# Shaping a nanobody around an aspartate on an N-acetyltransferase

An aspartate sits on a strand of this Bacillota N-acetyltransferase, a charged residue in a site that also offers two phenylalanines and an isoleucine. A script made substitutions in a nanobody facing that site, and each mutant was compared with the best so far, the working design. All structures and changes in binding here were computed, and none was measured.

The target, possibly one domain of a larger protein: MNEIQHIDKQFIIGEIEHPKAFLSYFESGDKEISIDHTVVSPELRGQGIAKQLVDEAVKYAKAHDLKIVPICSYVRKVIEATPEYHDVLVK

The starting nanobody: EVQLVESGGGLVQPGGSLRLSCAASGSGEIPLSAAWYRQAPGKGRELVAGINDEGGTVYADSVKGRFTISRDNAKNTLYLQMNSLRPEDTAVYYCAFLLLRRGTLAARYYWGQGTLVTVSS

Computed backbone of the complex, before any changes:
Amino acid sequence: MNEIQHIDKQFIIGEIEHPKAFLSYFESGDKEISIDHTVVSPELRGQGIAKQLVDEAVKYAKAHDLKIVPICSYVRKVIEATPEYHDVLVK
Amino acid sequence: EVQLVESGGGLVQPGGSLRLSCAASGSGEIPLSAAWYRQAPGKGRELVAGINDEGGTVYADSVKGRFTISRDNAKNTLYLQMNSLRPEDTAVYYCAFLLLRRGTLAARYYWGQGTLVTVSS
């Protein structure tokens, strides 16, 4: 089971010093975050890990009444393809 | 050790232009994304613009259409072109880079020392 950790403006899978995957963001305004990267190590590819990280970031945004600017192209694709995520999207 | 050095700040009249630069130096780090922040006297630090390694950008509403962020990956240098400057743009401008430690997926943001921009007649 891959537990997602939320630390240092990142959602991380694996050890903090040696992550296996992460999604990073920075605070870009009042009630807004900008997601700039999603990275998954080769050994975890093909397991839906990148999608799980996006899902966790959206869950966080909804829980804190935040909007998301998807600078990362993968995140933009996932959010645009997921109708229930459209209410957190900043176009 | 990673060092970020901003340059290009100064005094300019309203309506003028400045171009800020931020050079990142240090071995073993891979730049992933970068941003400009600013802090006016008595205020908190706020995002001005950000850019990732794919060229995706974000801008604060207050600077859209006036400021342009760009990067030169070959030189590990971040730029901010500031046009149509206003007195409310007066602030210390900081660059930040998200850097990946080589051989890992461990990433951290690093901050520069800041460069002062004053917009006044």

Numbering runs sequentially along each chain, without an antibody scheme. At the start, the nanobody's S33 and Y109 hydrogen-bonded to the aspartate, target D36. CDR2 lay against target I71 and S73, CDR3 covered target F22, and framework L47 rested on target F26.

## N52D/L105V

N52 in CDR2 hydrogen-bonded to the backbone of target D36 and I71, while L105 in CDR3 nestled among target P19, K20, F22, V39 and S41. The mutant was a far poorer predicted binder and could not be placed reliably. Aspartate lacks asparagine's side-chain hydrogen-bond donor and valine has less reach than leucine, so either could have been responsible.

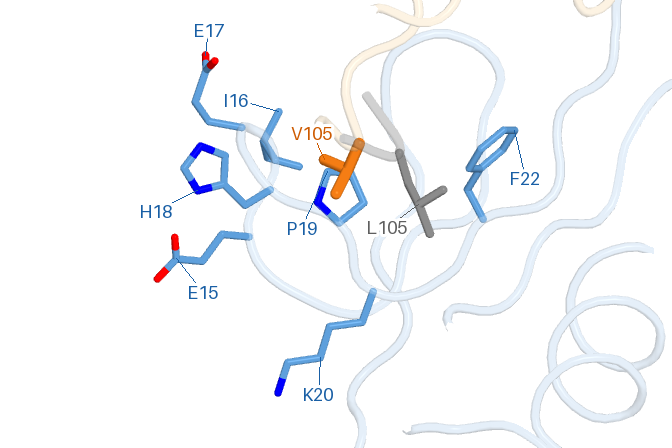
L105V, overlaid on the earlier pose near target P19, K20 and F22, with the old side chain gray, the new one orange and target residues blue. Here and below, any dashes link polar atoms that lie close in one sampled model; only those that persist from model to model count as bonds in the text.

## Y109H

Y109 in CDR3 leaned on target F26 and hydrogen-bonded to D36. Histidine made neither a better nor a poorer predicted binder, and tyrosine stayed. The new ring kept both contacts, touched target S24 and Y25, and bonded to the Y25 backbone. One polar ring could apparently stand in for another.

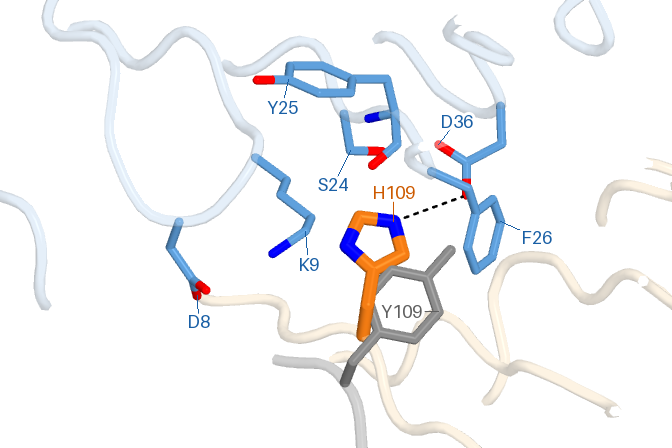
Y109H beside target S24, Y25, F26 and D36.

## G56N

G56 in CDR2 only grazed target I71. With asparagine, the nanobody was a better predicted binder and became the working design. N56 lay against I71 and hydrogen-bonded to its backbone, probably taking up an opportunity that glycine, with no side chain, had left open.

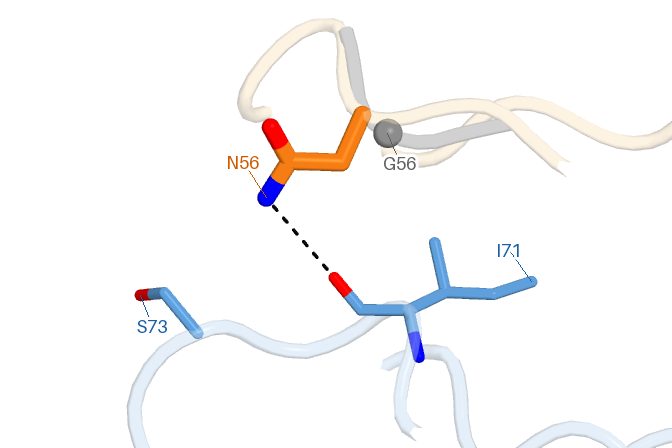
G56N with target I71 and S73.

## L32W/G50D/A107Y/Y109L

L32 in CDR1 rested on target H37, and G50 in CDR2 brushed target F26. The backbone of A107 bonded to target Q10, and Y109 bonded to target D36 and the Y25 backbone. A much poorer predicted binder resulted, with no dependable pose. Two larger rings, an added charge and a lost hydroxyl arrived together, leaving the cause unclear.

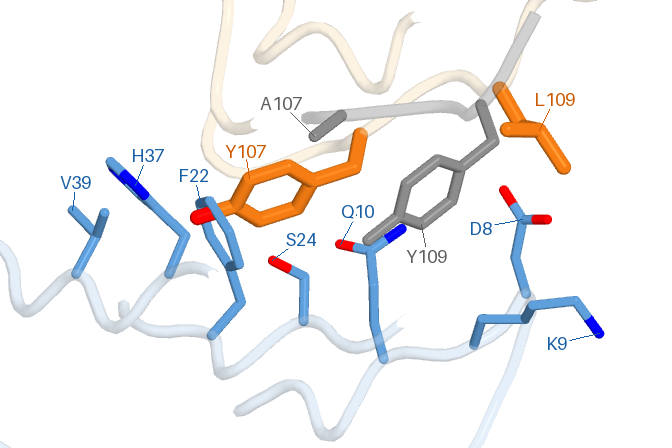
A107Y/Y109L, overlaid on the earlier pose near target Q10, F22 and S24.

## E54F

E54 in CDR2 hydrogen-bonded to target S73, including its backbone. Phenylalanine gave a poorer predicted binder. It found no lasting contact, and target D36 lost its bond to Y109 and its packing against S33. A carboxylate can accept hydrogen bonds from both a hydroxyl and a backbone NH, and a nonpolar ring probably could not replace that anchor.

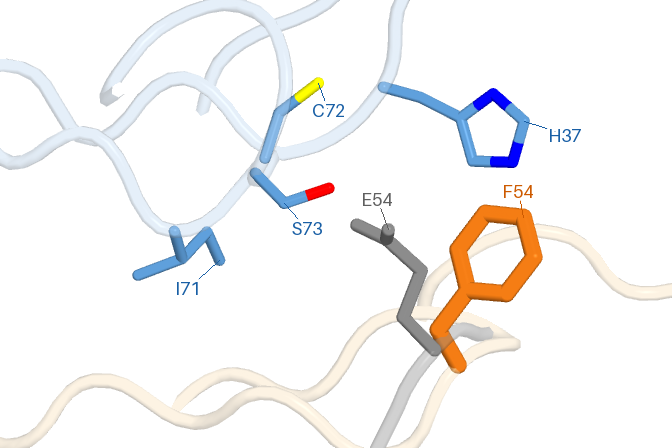
E54F near target I71, C72 and S73.

## S33R

S33 in CDR1 sat against target D36 and hydrogen-bonded to it. The arginine mutant was a far poorer predicted binder, without a convincing pose. Although arginine complements aspartate in charge, a spot that serine could already bridge may have had no room for so long a side chain.

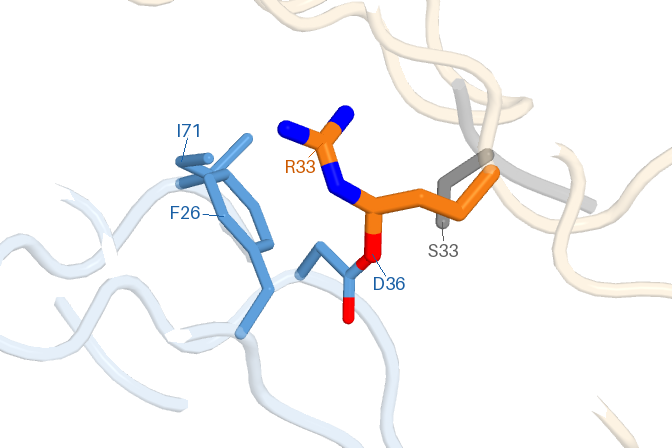
S33R with target F26, D36 and I71.

## V58W

V58 in CDR2 touched a hydrophobic patch of target F26, V69 and I71. Tryptophan made the nanobody a poorer predicted binder. W58 kept V69 and I71 but lost F26, which also parted from the nanobody's L47 and met S33 and A35 instead. The bond from Y109 to target D36 disappeared too, suggesting that the large ring shifted the interface.

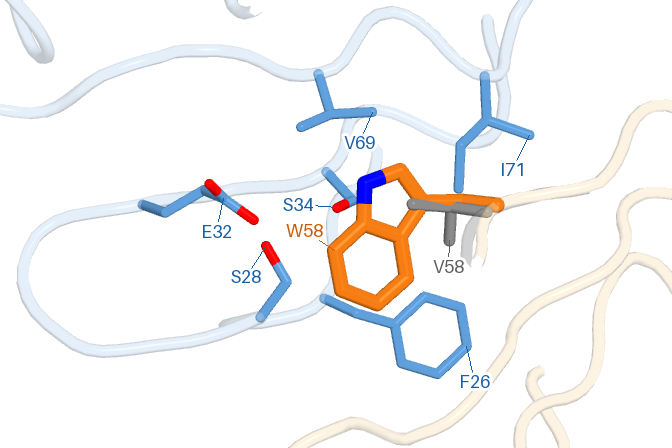
V58W among target F26, V69 and I71.

## N56L

N56 packed against target I71 and bonded to its backbone. This mutant, too, was a poorer predicted binder. Leucine touched target S73 instead, while N52 lost its hold on target D36 and V58 left target F26. Because leucine is close to asparagine in size, the polar amide was probably what had suited this position.

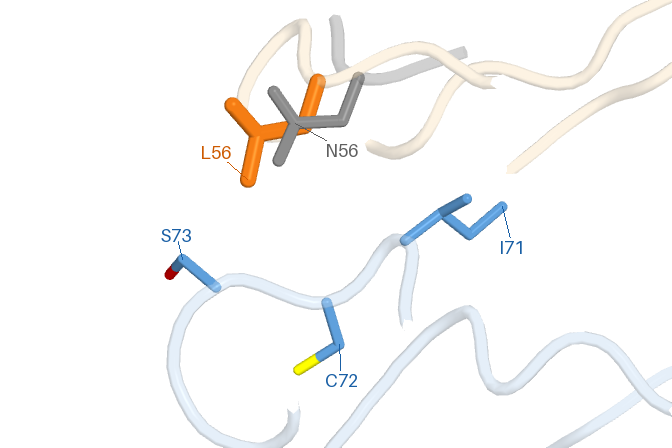
N56L beside target I71, C72 and S73.

## D53S/A106K

D53 in CDR2 lay against target H37 and hydrogen-bonded to it, and A106 in CDR3 touched target P19. The pair produced a better predicted binder and was carried forward. S53 kept a bond to H37. K106 retained P19, bonded to the backbone of target I16 and formed a salt bridge with target E17. Both substitutions made the nanobody more positive, which may have suited the site's acidic residues, but their effects were not separated.

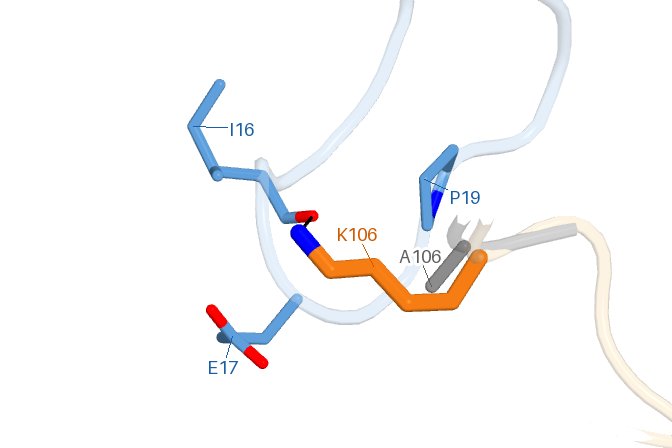
A106K with target I16, E17 and P19.

## N52S

N52 touched target D36 and I71 and bonded to the backbone of each. Serine gave a better predicted binder and entered the working design. S52 held only I71, and E54 settled against target S73. Meanwhile L32 and S53 lost their bonds to target H37, and Y109 left target K9. These contacts do not readily explain the gain.

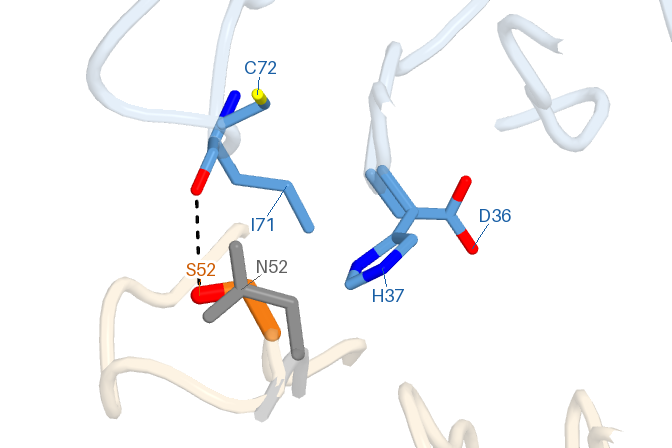
N52S near target D36, H37 and I71.

## A34M

A34 in CDR1 had no regular contact with the target. The mutant was about as good a predicted binder as before and was not kept. Methionine found no partner either, although Y109 regained target K9. The side chain probably pointed away from the interface.

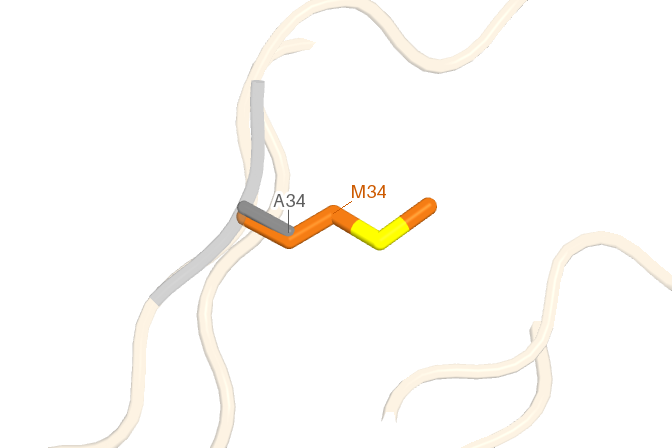
A34M, with no target residue close enough to be drawn.

## A34M/S52N/L100M/Y109M

A34 was out of contact, S52 held target I71, and L100 in CDR3 rested on target F22. Y109 touched target Y25 and F26 and bonded to D36 and the Y25 backbone. Together the substitutions made a better predicted binder, and all four were adopted.

N52 again bonded to the backbone of target D36 and I71, while L32 and S53 recovered their bonds to target H37. L32 also reached target F22, where M100 remained. Neither M34 nor M109 made steady contact, so the bond from position 109 to D36 was evidently dispensable here. No single substitution can take the credit, especially since A34M alone had been neutral and S52N reversed an earlier gain.

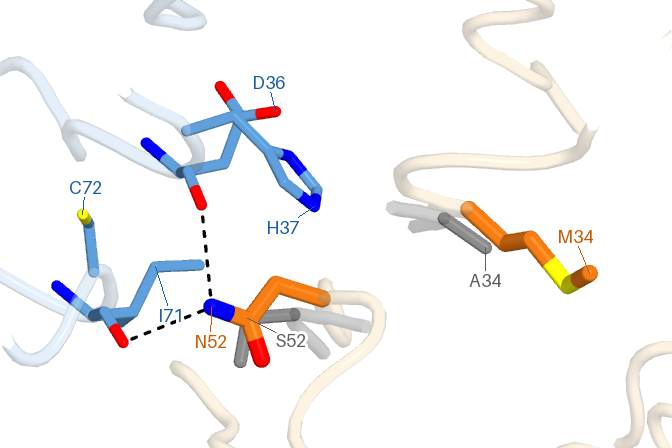
S52N and A34M, shown with target D36, H37 and I71.

## G50D

G50 made only glancing contact with target F26. Aspartate yielded a far poorer predicted binder that had no reliable pose. It probably forced bulk and charge into a tight space beside the aromatic ring. The same substitution might therefore have been enough to undo L32W/G50D/A107Y/Y109L.

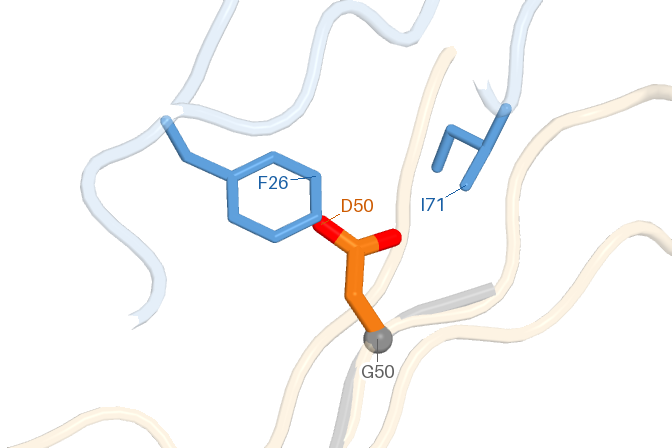
G50D, overlaid on the earlier pose near target F26 and I71.

## E29S/K106L

E29 in CDR1 had no steady partner, while K106 touched target P19, bonded to the I16 backbone and paired with E17. The mutant was an essentially unchanged predicted binder, so the working design stood. S29 stayed out of contact, and L106 lay against E17 and P19 without either polar interaction. Unless E29S offset a loss, packing may have mattered as much as charge at position 106.

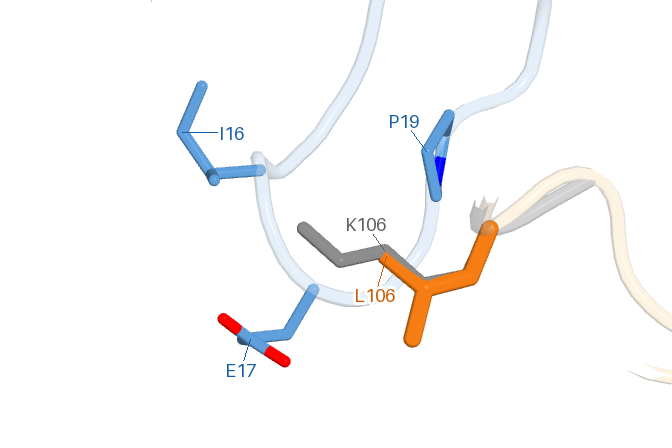
K106L beside target I16, E17 and P19.

## L32V/G50M/E54A/N56Y

L32 touched target F22 and H37, with a backbone bond to the latter, and G50 skimmed target F26. E54 and N56 bonded to target S73 and I71, respectively. This combination was a much poorer predicted binder, and its placement was uncertain. It removed two polar side chains, enlarged the glycine and shortened the leucine, any of which could have contributed.

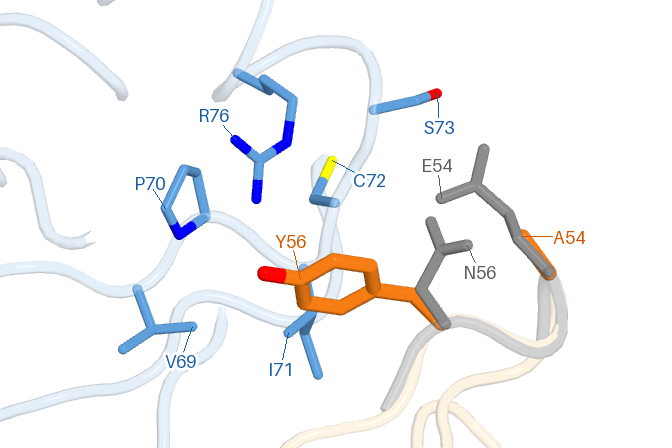
N56Y and E54A, overlaid on the earlier pose near target I71, C72 and S73.

## L32S/S53D/L98F/L105Y

L32 and S53 both held target H37, and L32 also touched F22. In CDR3, L98 lightly brushed target Q10, S24 and D36, and L105 filled the patch around target F22 and V39. The result was a far poorer predicted binder with no trustworthy pose. Lost packing at position 32 or crowding by the new rings is plausible, but neither was isolated.

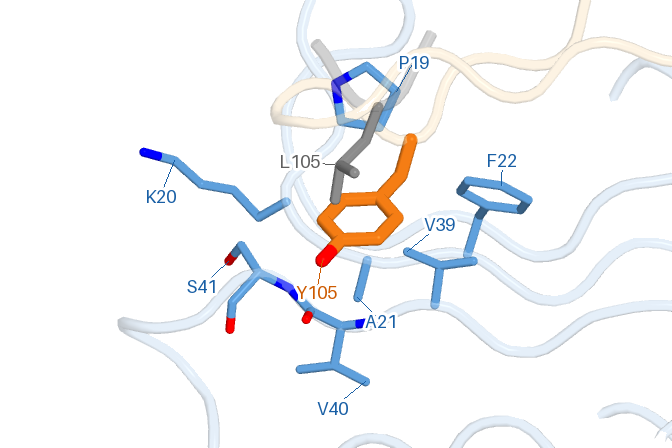
L105Y, overlaid on the earlier pose near target P19, F22, V39 and S41.

## S33N/N56T/T57I/R108K

S33 bonded to target D36, N56 bonded to the target I71 backbone, and T57 grazed I71. R108 in CDR3 formed a salt bridge with target E17. The mutant proved a far poorer predicted binder.

N33 still bonded to D36 and now touched target F26, but T56 merely packed against I71, I57 had no steady contact, and K108 lost the bridge. The bonds from L32 to target H37 and from N52 to the D36 backbone also vanished. Chemically modest substitutions may have added up to a broad loss of polar contacts.

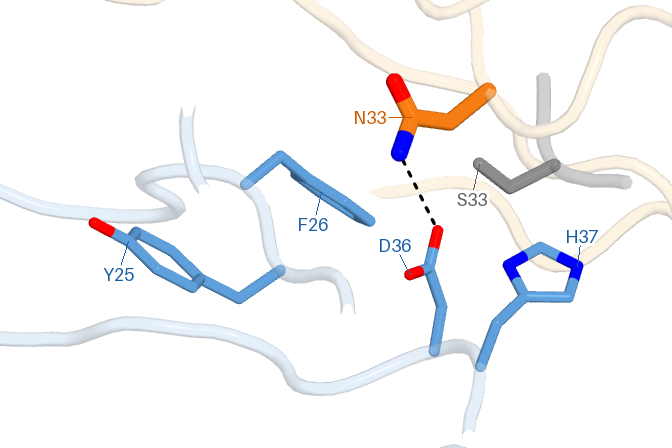
S33N with target F26, D36 and H37.

## The final design

The best design overall carried A34M/D53S/G56N/L100M/A106K/Y109M, with N52 back as it began. It was a far better predicted binder than the starting nanobody, and its interface was modelled with confidence.

Its sequence: EVQLVESGGGLVQPGGSLRLSCAASGSGEIPLSMAWYRQAPGKGRELVAGINSEGNTVYADSVKGRFTISRDNAKNTLYLQMNSLRPEDTAVYYCAFLLMRRGTLKARMYWGQGTLVTVSS

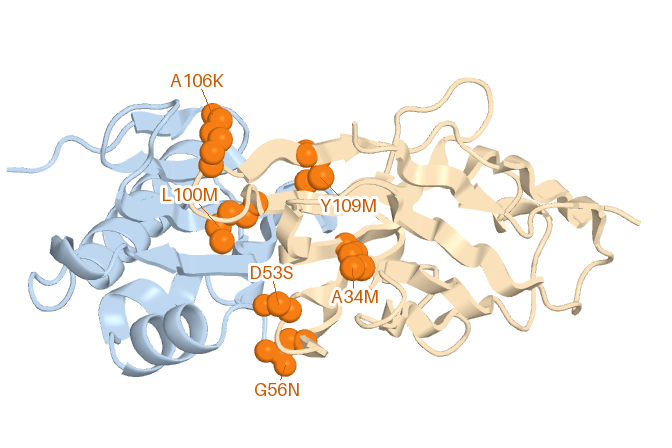
The final complex, with the target pale blue, the nanobody pale orange and side chains that differ from the start as orange spheres.

## What this target wants

The predictions favor small polar side chains along target D36, H37 and I71. That means serine at nanobody position 33, asparagine or serine at 52, and asparagine at 56 to reach the I71 backbone. Glutamate at 54 suits target S73, and serine at 53 can bond to H37.

Around these, the models favor aliphatic packing: L47 and V58 on target F26, and L32, M100 and L105 on target F22, although most of these were never varied alone. Near target E17, R108 and K106 supply complementary charge, but a mutant with leucine at 106 did about as well. Positions 34 and 109 appear to allow some choice.

The clearest things to avoid, by these predictions, are aspartate at 50, arginine at 33, phenylalanine at 54, leucine at 56 and tryptophan at 58. Across the site, they favor side chains that fit the available space and preserve hydrogen bonds to the target's exposed backbone.